A small helical binder for a Flavobacterium periplasmic heavy metal sensor

A methionine sat at the heart of the site on our target, a periplasmic heavy metal sensor from Flavobacterium. Its flexible, oily side chain lay on a helical surface bordered by charged residues, and an 88-residue minibinder was modelled against it.

The target sequence: MLAFTINANAQENKSNAQENAKKESLELAQVVGISGTQVADFERLFEMKNQTLEIQDLSVERRTEMTRIVDLKIRASLTAEQMAKLEANTALYNKLVGKQPEKK

The starting binder: SDELSEEDEESLGIVILLFLVSVRKRLKRRGISSFKDASEEELRELWEGSSEKMRDKFFDFFTFGSGYSREEFERLMFRNYKRHIRNQ

Predicted complex (target, then binder):
């Protein structure tokens, strides 16, 4: 029961969301091969995803919307070959789009 | 206003949500405790008072893969924000 988003109200200190987004973009680059410009663009996309998912009391519907949006934006930016490589790495793909594990 | 695709509508809602969260402290200092009580004028002032980096981040997210101009994005945001204020 470690902390969840402490500053969930917040928009707060974006260091975790930003740090995770940087790592996520670099992981994407490693798996699919993207340019330095794309790395920066994806970092900003993933930061927004991480910040949104940290919002306290975020509804299931909002979470689903964010996952769908990020998925569509990734697909719009990658070639079919790159997307196939990402889809083959299910763990990374789910992390990038912010899929929650099924609760049980 | 304009008819947005489902994707663009959802993206706009996320941006509006995050913007409202980002300015919540400033709204409280103005005596506004609920997002629903903020006027469009107040939200425009808070938007213009936000850093360029923050505004760029929201714009970049919305326009990612869609190609809207900055002007189009801001018009859509302020014409539609009330529709997206819920559960907050």
């Amino acid at each position: 029961m470690l902390a969840f988003t402490i500053n969930a109200n917040a928009q707060e200190n974006k260091s975790n969301a930003q740090e995770n987004a940087k790592k996520e973009s670099l992981e994407l680059a490693q798996v699919v091969g993207i340019s330095g410009t794309q790395v920066a663009d994806f970092e900003r996309l993933f930061e927004m995803k991480n910040q949104t998912l940290e919002i306290q009391d975020l509804s299931v519907e909002r979470r689903t919307e964010m996952t769908r949006i990020v998925d569509l934006k990734i697909r719009a930016s990658l070639t079919a070959e790159q997307m196939a490589k990402l889809e083959a790495n299910t763990a990374l793909y789910n992390k990038l789009v912010g899929k929650q594990p099924e609760k049980k | 206003s304009d008819e947005l695709s489902e994707e663009d509508e959802e993206s706009l809602g996320i941006v509006i949500l995050l913007f409202l969260v980002s300015v919540r402290k400033r709204l409280k200092r103005r005596g506004i405790s609920s997002f629903k009580d903020a006027s469009e004028e107040e939200l425009r002032e808070l938007w213009e008072g936000s850093s360029e980096k923050m505004r760029d981040k929201f714009f970049d997210f919305f326009t990612f893969g869609s190609g809207y101009s900055r002007e189009e994005f801001e018009r859509l945001m302020f014409r539609n924000y009330k529709r997206h204020i819920r559960n907050q």

The structures and effects described here are predictions from a model, plausible but never checked by experiment. Each step was compared with the baseline, the best design up to that point. Every mutation was in the binder, whose first and third helices faced that methionine, the target's Met48.

Step 1 was Ile14→Asp + Phe61→Trp. Ile14 had rested on the target's Thr52 and Met66, and Phe61 among its Leu45, Met48, Met66, Ile69 and Lys73. The pair was predicted to be severely damaging, and no reliable complex emerged. A charge on a greasy patch, an oversized ring, or both could have been responsible.

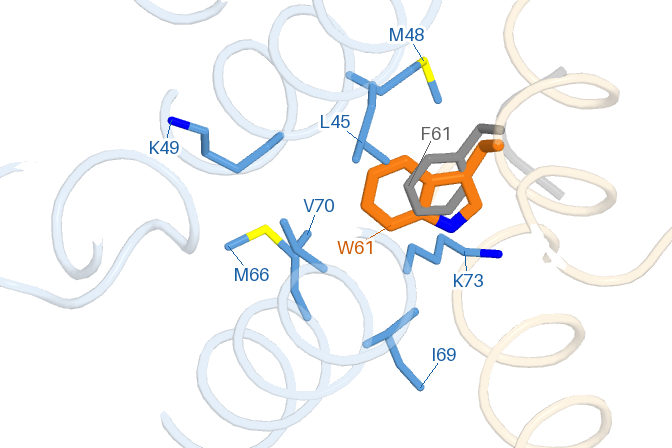
Phe61→Trp near the target's Leu45, Met48, Met66 and Ile69, with the old side chain gray, the new one orange and target residues blue. These views use one predicted model apiece and draw its polar contacts as dashes; some don't hold up in repeat predictions, and the text doesn't count them.

Step 2 combined Glu10→Asp + Leu18→Ile + Ser22→Asn + Phe64→Tyr. On the target, Glu10 had a salt bridge to Arg68, Leu18 touched Met48, Gln51, Thr52 and Ile55, and Ser22 had no lasting partner. Phe64, in a binder loop, nestled among the target's Asp41, Phe42, Leu45, Lys73 and Ser77. This variant was predicted to bind far more weakly. Asp10 kept the bridge, but Ile18 reached only Met48, and Tyr64 retained just Asp41 and a hydrogen bond to Ser77. Lost hydrophobic packing seemed the likely cost.

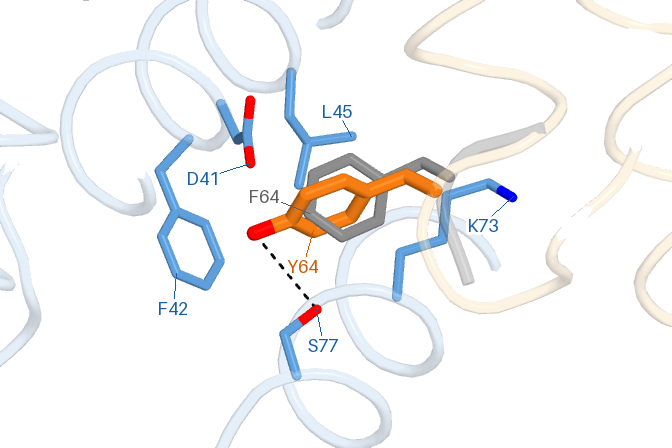
Phe64→Tyr beside the target's Asp41, Phe42, Leu45, Lys73 and Ser77.

Step 3 tried Val21→Pro + Phe64→Leu, replacing a valine that touched the target's Ile55 and the same loop ring. The result was predicted to be very damaging, with no dependable placement of the binder. Proline lacks the backbone hydrogen a helix needs, and leucine fills less space than phenylalanine, so either may have contributed.

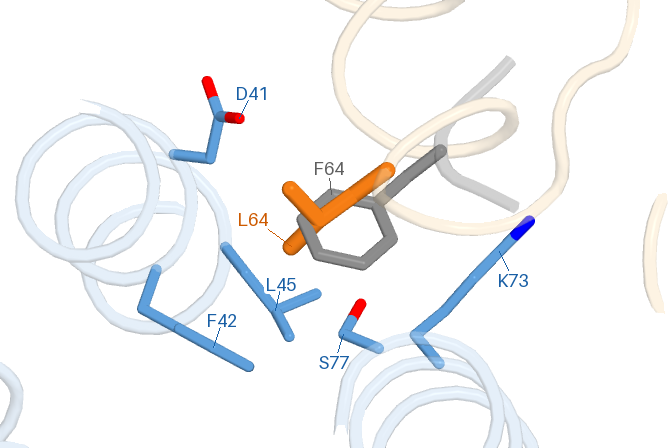
Phe64→Leu with the target's Phe42, Leu45 and Lys73.

Step 4 was Glu6→Asp + Phe62→Leu. Glu6 had only grazed the target's Arg68, while Phe62 shared a backbone hydrogen bond with its Lys73. The changes were predicted to weaken binding. Asp6 found no partner and Leu62 lost the bond, perhaps because the ring had helped position the binder's backbone.

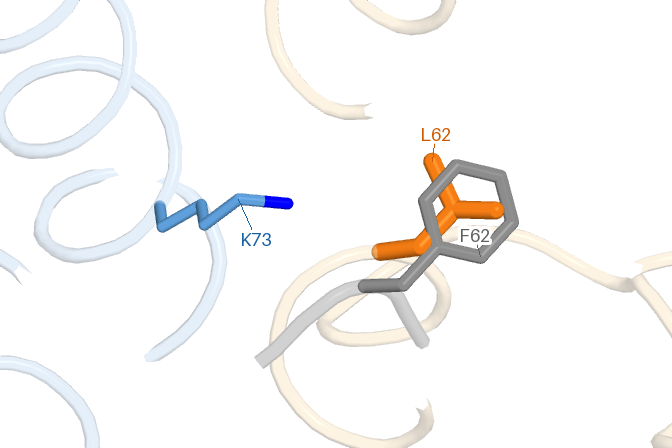
Phe62→Leu next to the target's Lys73.

Step 5 brought Ser11→Ala + Phe58→His + His84→Gln. Ser11 had brushed the target's Ile69 and Lys73, Phe58 lay on its Met48, and His84 made a backbone hydrogen bond with its Arg62. The trio was predicted to be advantageous and became the baseline. His58 and Gln84 preserved those contacts, and Ala11 settled against Ile69, although Phe61 stopped leaning on Lys73. Alanine suits both a helix and a nonpolar neighbour, but its share of the gain was not isolated.

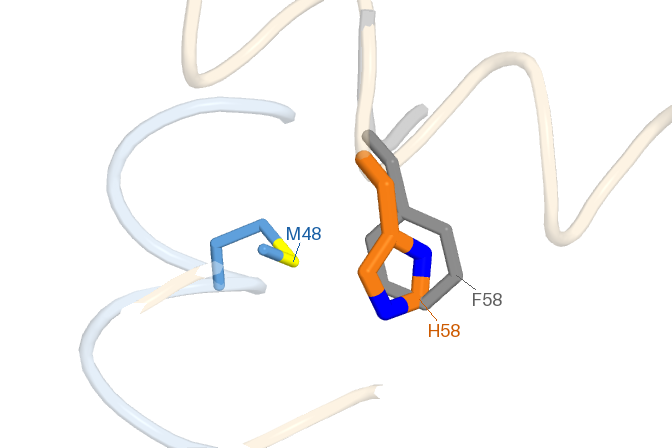
Phe58→His against the target's Met48.

In step 6, Glu7→Arg + Ala11→Thr altered residues lying on the target's Leu72 and Ile69, respectively. The design was predicted to bind more weakly. Both contacts survived, but the binder's Ile14 traded the target's Thr52 for Ile69. Branched threonine may have nudged the helix, or arginine may have been unwelcome near the target's positive charges.

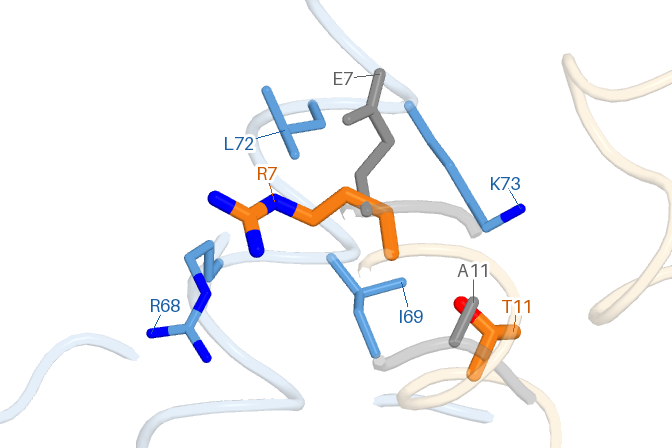
Glu7→Arg + Ala11→Thr facing the target's Arg68, Ile69, Leu72 and Lys73.

Step 7 was Lys57→Leu + Arg86→Lys. Lys57 had lain along the target's Glu47 and Met48 and hydrogen-bonded to its Gln51; Arg86 had no regular contact. These mutations were predicted to strengthen binding, and both were carried forward. Leu57 gave up the hydrogen bond but covered Arg44 as well as Glu47 and Met48. Since Lys86 stayed off the interface, leucine's fit against the methionine and the carbon stems of its charged neighbours was the likelier explanation.

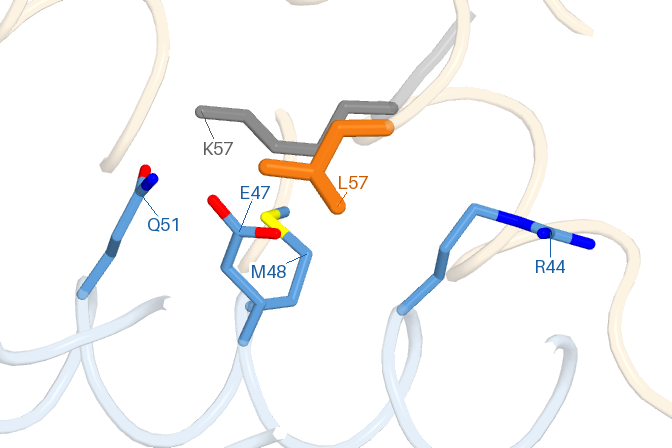
Lys57→Leu among the target's Arg44, Glu47, Met48 and Gln51.

Step 8 made Leu57→Val + Phe64→Tyr + Gln88→Leu, changing that new leucine, the ring held by the target's Phe42 and Leu45, and a terminal residue skimming its Arg62. Binding was predicted to weaken sharply. Val57 no longer reached the target's Glu47, and Leu88 made no stable contact. Tyr64 again hydrogen-bonded to Ser77 while losing Phe42 and Leu45, suggesting that its hydroxyl drew the ring out of the hydrophobic pocket.

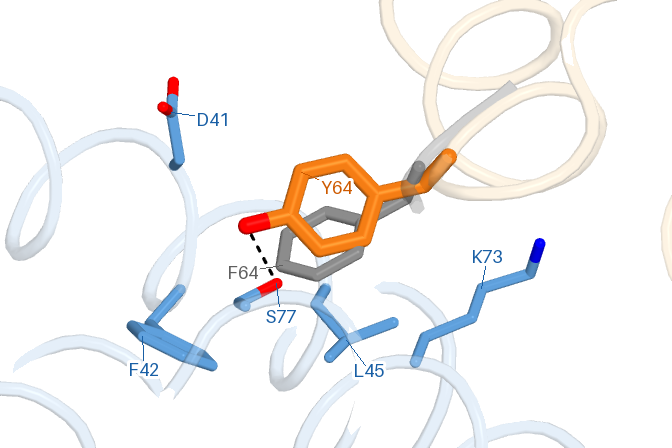
Phe64→Tyr shown with the target's Phe42, Leu45, Lys73 and Ser77.

Step 9 was Ala11→Arg + Phe64→Asn + Gln84→Lys, at positions that had met the target's Ile69, its Phe42 pocket and its Arg62, respectively. The set was predicted to be highly damaging, and the model could not place the binder with confidence. Plausibly, arginine crowded a close contact and asparagine was too small and polar for the pocket.

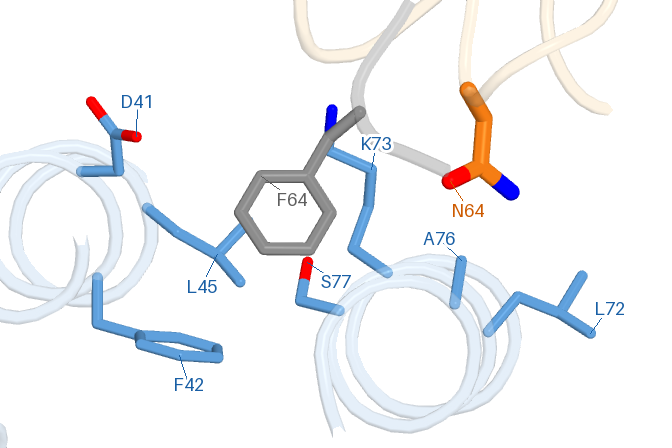
Phe64→Asn near the target's Phe42, Leu45, Lys73 and Ser77.

Step 10 introduced Glu10→Phe + Ala11→Trp + Phe64→Asp. Glu10 had bridged to the target's Arg68 and touched its Glu65 and Ile69, Ala11 also met Ile69, and Phe64 filled the pocket. This design was predicted to bind much more weakly, again without a trustworthy structure. Two large rings may have crowded Ile69, while aspartate would have brought a negative charge close to the target's Asp41.

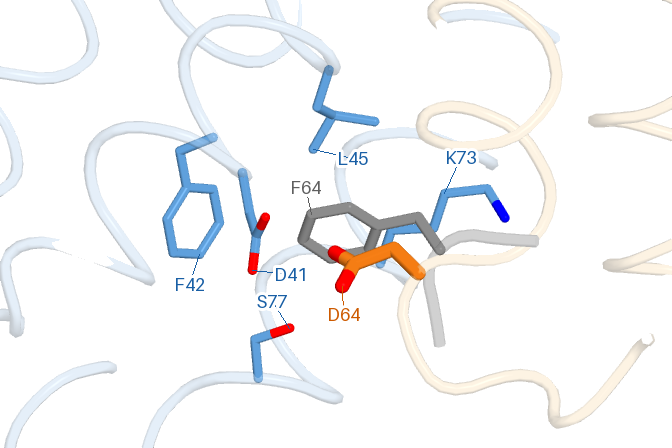
Phe64→Asp, overlaid on the earlier design's pose, with the target's Asp41, Phe42 and Leu45.

Step 11, Glu10→Ala + Phe64→Leu, revisited the partner of the target's Arg68 and the ring beside its Phe42. The pair was predicted to be damaging. Ala10 still touched Ile69 but could form no salt bridge, and Leu64 kept only Leu45 and the backbone hydrogen bond with Lys73. Leucine apparently offered suitable chemistry but filled the pocket incompletely.

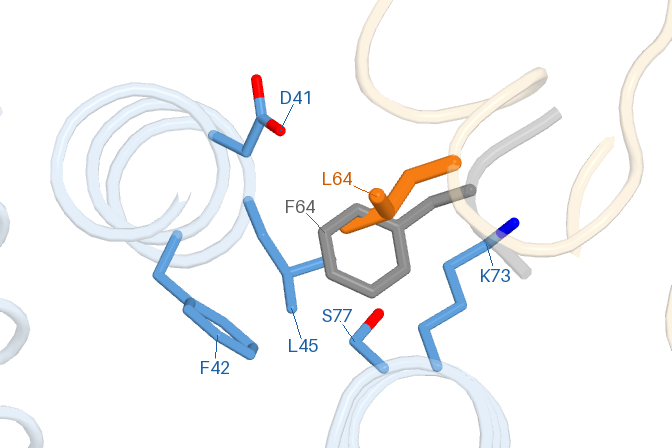
Phe64→Leu beside the target's Asp41, Phe42, Leu45 and Lys73.

Step 12 was Asp60→Ser + Phe61→Leu. Asp60 had a salt bridge to the target's Arg44, and Phe61 spanned its Leu45, Met48 and Ile69. The mutations were predicted to weaken binding greatly. Ser60 hydrogen-bonded to Arg44, and the binder's Asp56 took over the bridge. Leu61, however, lost Leu45 and the backbone bond with Lys73, so the missing ring was the stronger suspect.

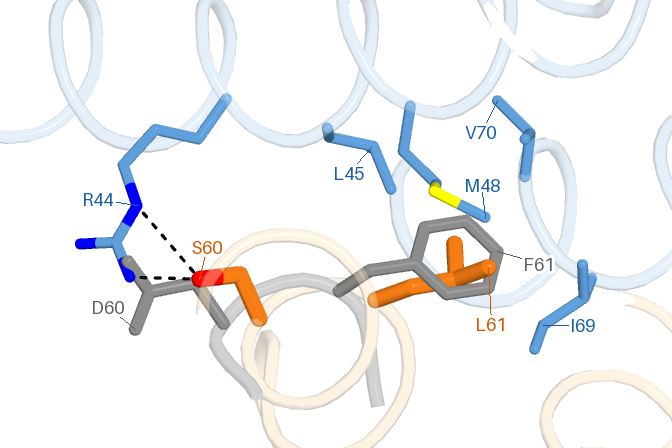
Asp60→Ser + Phe61→Leu with the target's Arg44, Leu45, Met48 and Ile69.

Step 13 paired Ala11→Leu + Asp60→Thr, at the contacts with the target's Ile69 and Arg44. It was predicted to be strongly damaging. Thr60 lay on Arg44, with the binder's Asp56 again supplying the bridge. Leu11 touched Ile69, but the binder's Glu10 and Phe61 no longer did, as though the larger side chain had wedged them away.

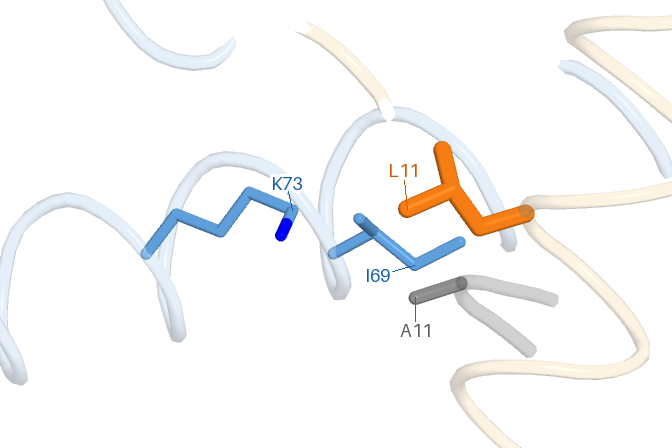
Ala11→Leu against the target's Ile69 and Lys73.

Step 14 was Leu17→His + Leu57→Ala + Phe64→Gln. Leu17 had covered the target's Ile55 and Arg62, Leu57 its Arg44, Glu47 and Met48, and Phe64 the pocket. The variant was predicted to bind far more weakly. It docked differently, with His17 on the target's Met48, Ala57 on Arg68, and Gln64 at Ser59 and Arg62. Losing three hydrophobic side chains probably left too little to hold the original arrangement.

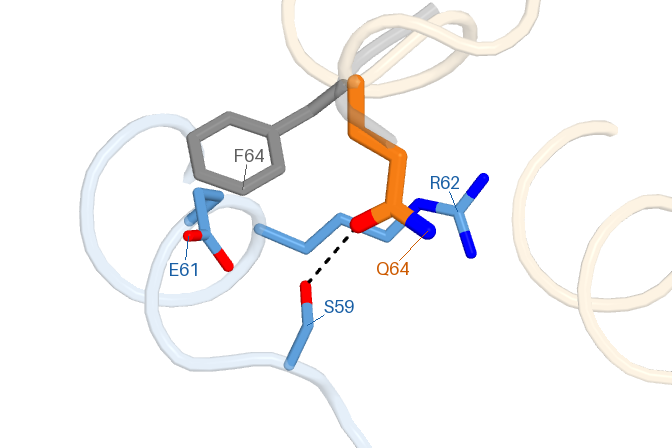
Phe64→Gln, with the old binder overlaid on the new pose, near the target's Ser59, Glu61 and Arg62.

Step 15 combined Ser22→Lys + Ser34→Asp + Asp60→Ala + Asn87→Arg. Only Asp60, paired with the target's Arg44, had held a persistent contact. The combination was predicted to bind more tightly and became the baseline. Lys22 hydrogen-bonded to the target's Gln51, and Arg87 bridged to its Glu65 despite the nearby positive Arg62. Ala60 rested on Arg44, the binder's Asp56 inherited the bridge, and its Val15 reached Met48. Asp34 stayed off the interface. The added polar links may have helped, though none was tested alone.

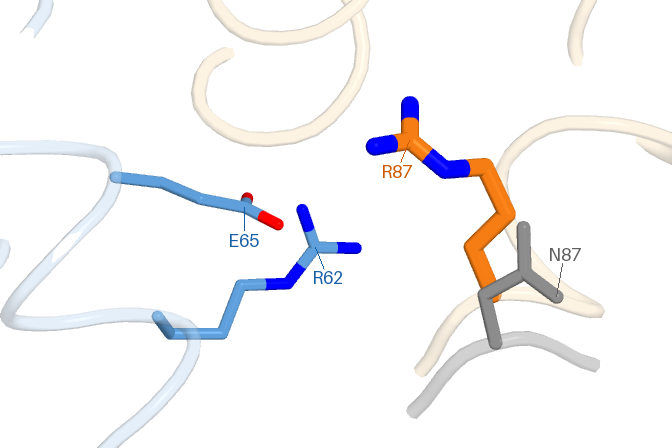
Asn87→Arg near the target's Arg62 and Glu65.

Step 16 was Leu57→Met + His58→Gly + Ala60→Leu + Gln88→His. On the target, Leu57 had touched Arg44, Glu47 and Met48, His58 Met48, and Ala60 Arg44, while Gln88 hydrogen-bonded to Arg62. These changes were predicted to weaken binding. Met57 exchanged Arg44 for Gln51, Leu60 stayed on Arg44, and Gly58 and His88 lost their partners. Glycine probably both uncovered Met48 and loosened the helix.

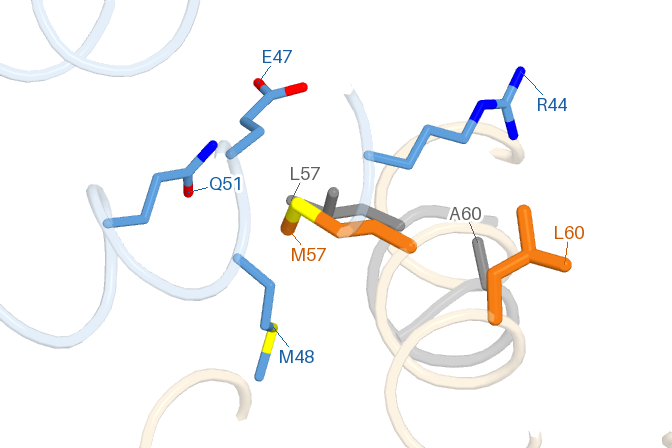
Leu57→Met + Ala60→Leu along the target's Arg44, Glu47, Met48 and Gln51.

The best design was therefore that of step 15, which also carried the mutations of steps 5 and 7. It was predicted to bind far more tightly than the starting binder, with a confidently modelled interface.

Its sequence: SDELSEEDEEALGIVILLFLVKVRKRLKRRGISDFKDASEEELRELWEGSSEKMRDLHFAFFTFGSGYSREEFERLMFRNYKRQIKRQ

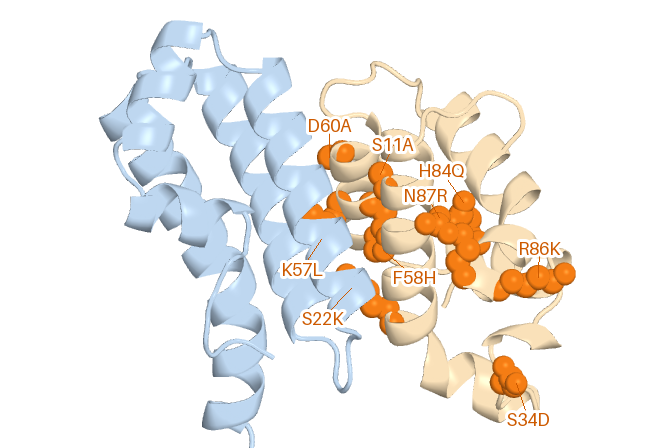
The final complex, with the target pale blue, the binder pale orange and side chains that differ from the start as orange spheres.

So what did this target want? Mutations always came in groups, so individual preferences remained inferences. The predictions favored phenylalanine at binder position 64, in the pocket lined by the target's Phe42 and Leu45, and at 61, between its Leu45, Met48 and Ile69. Every design replacing either fared worse. They also favored keeping Phe62, and hydrophobic residues at binder positions 14, 17, 18 and 21, over the target's Met48, Thr52, Ile55 and Met66. Leucine suited position 57, histidine served at 58, and alanine fitted 11 and 60.

Around that core, the predictions favored polar partners: the binder's Glu10 for the target's Arg68, Asp56 for Arg44, Lys22 for Gln51, and Arg87 for Glu65. The things to avoid were bulk at position 11, proline or glycine within the contacting helices, and polar or charged replacements for the hydrophobic anchors.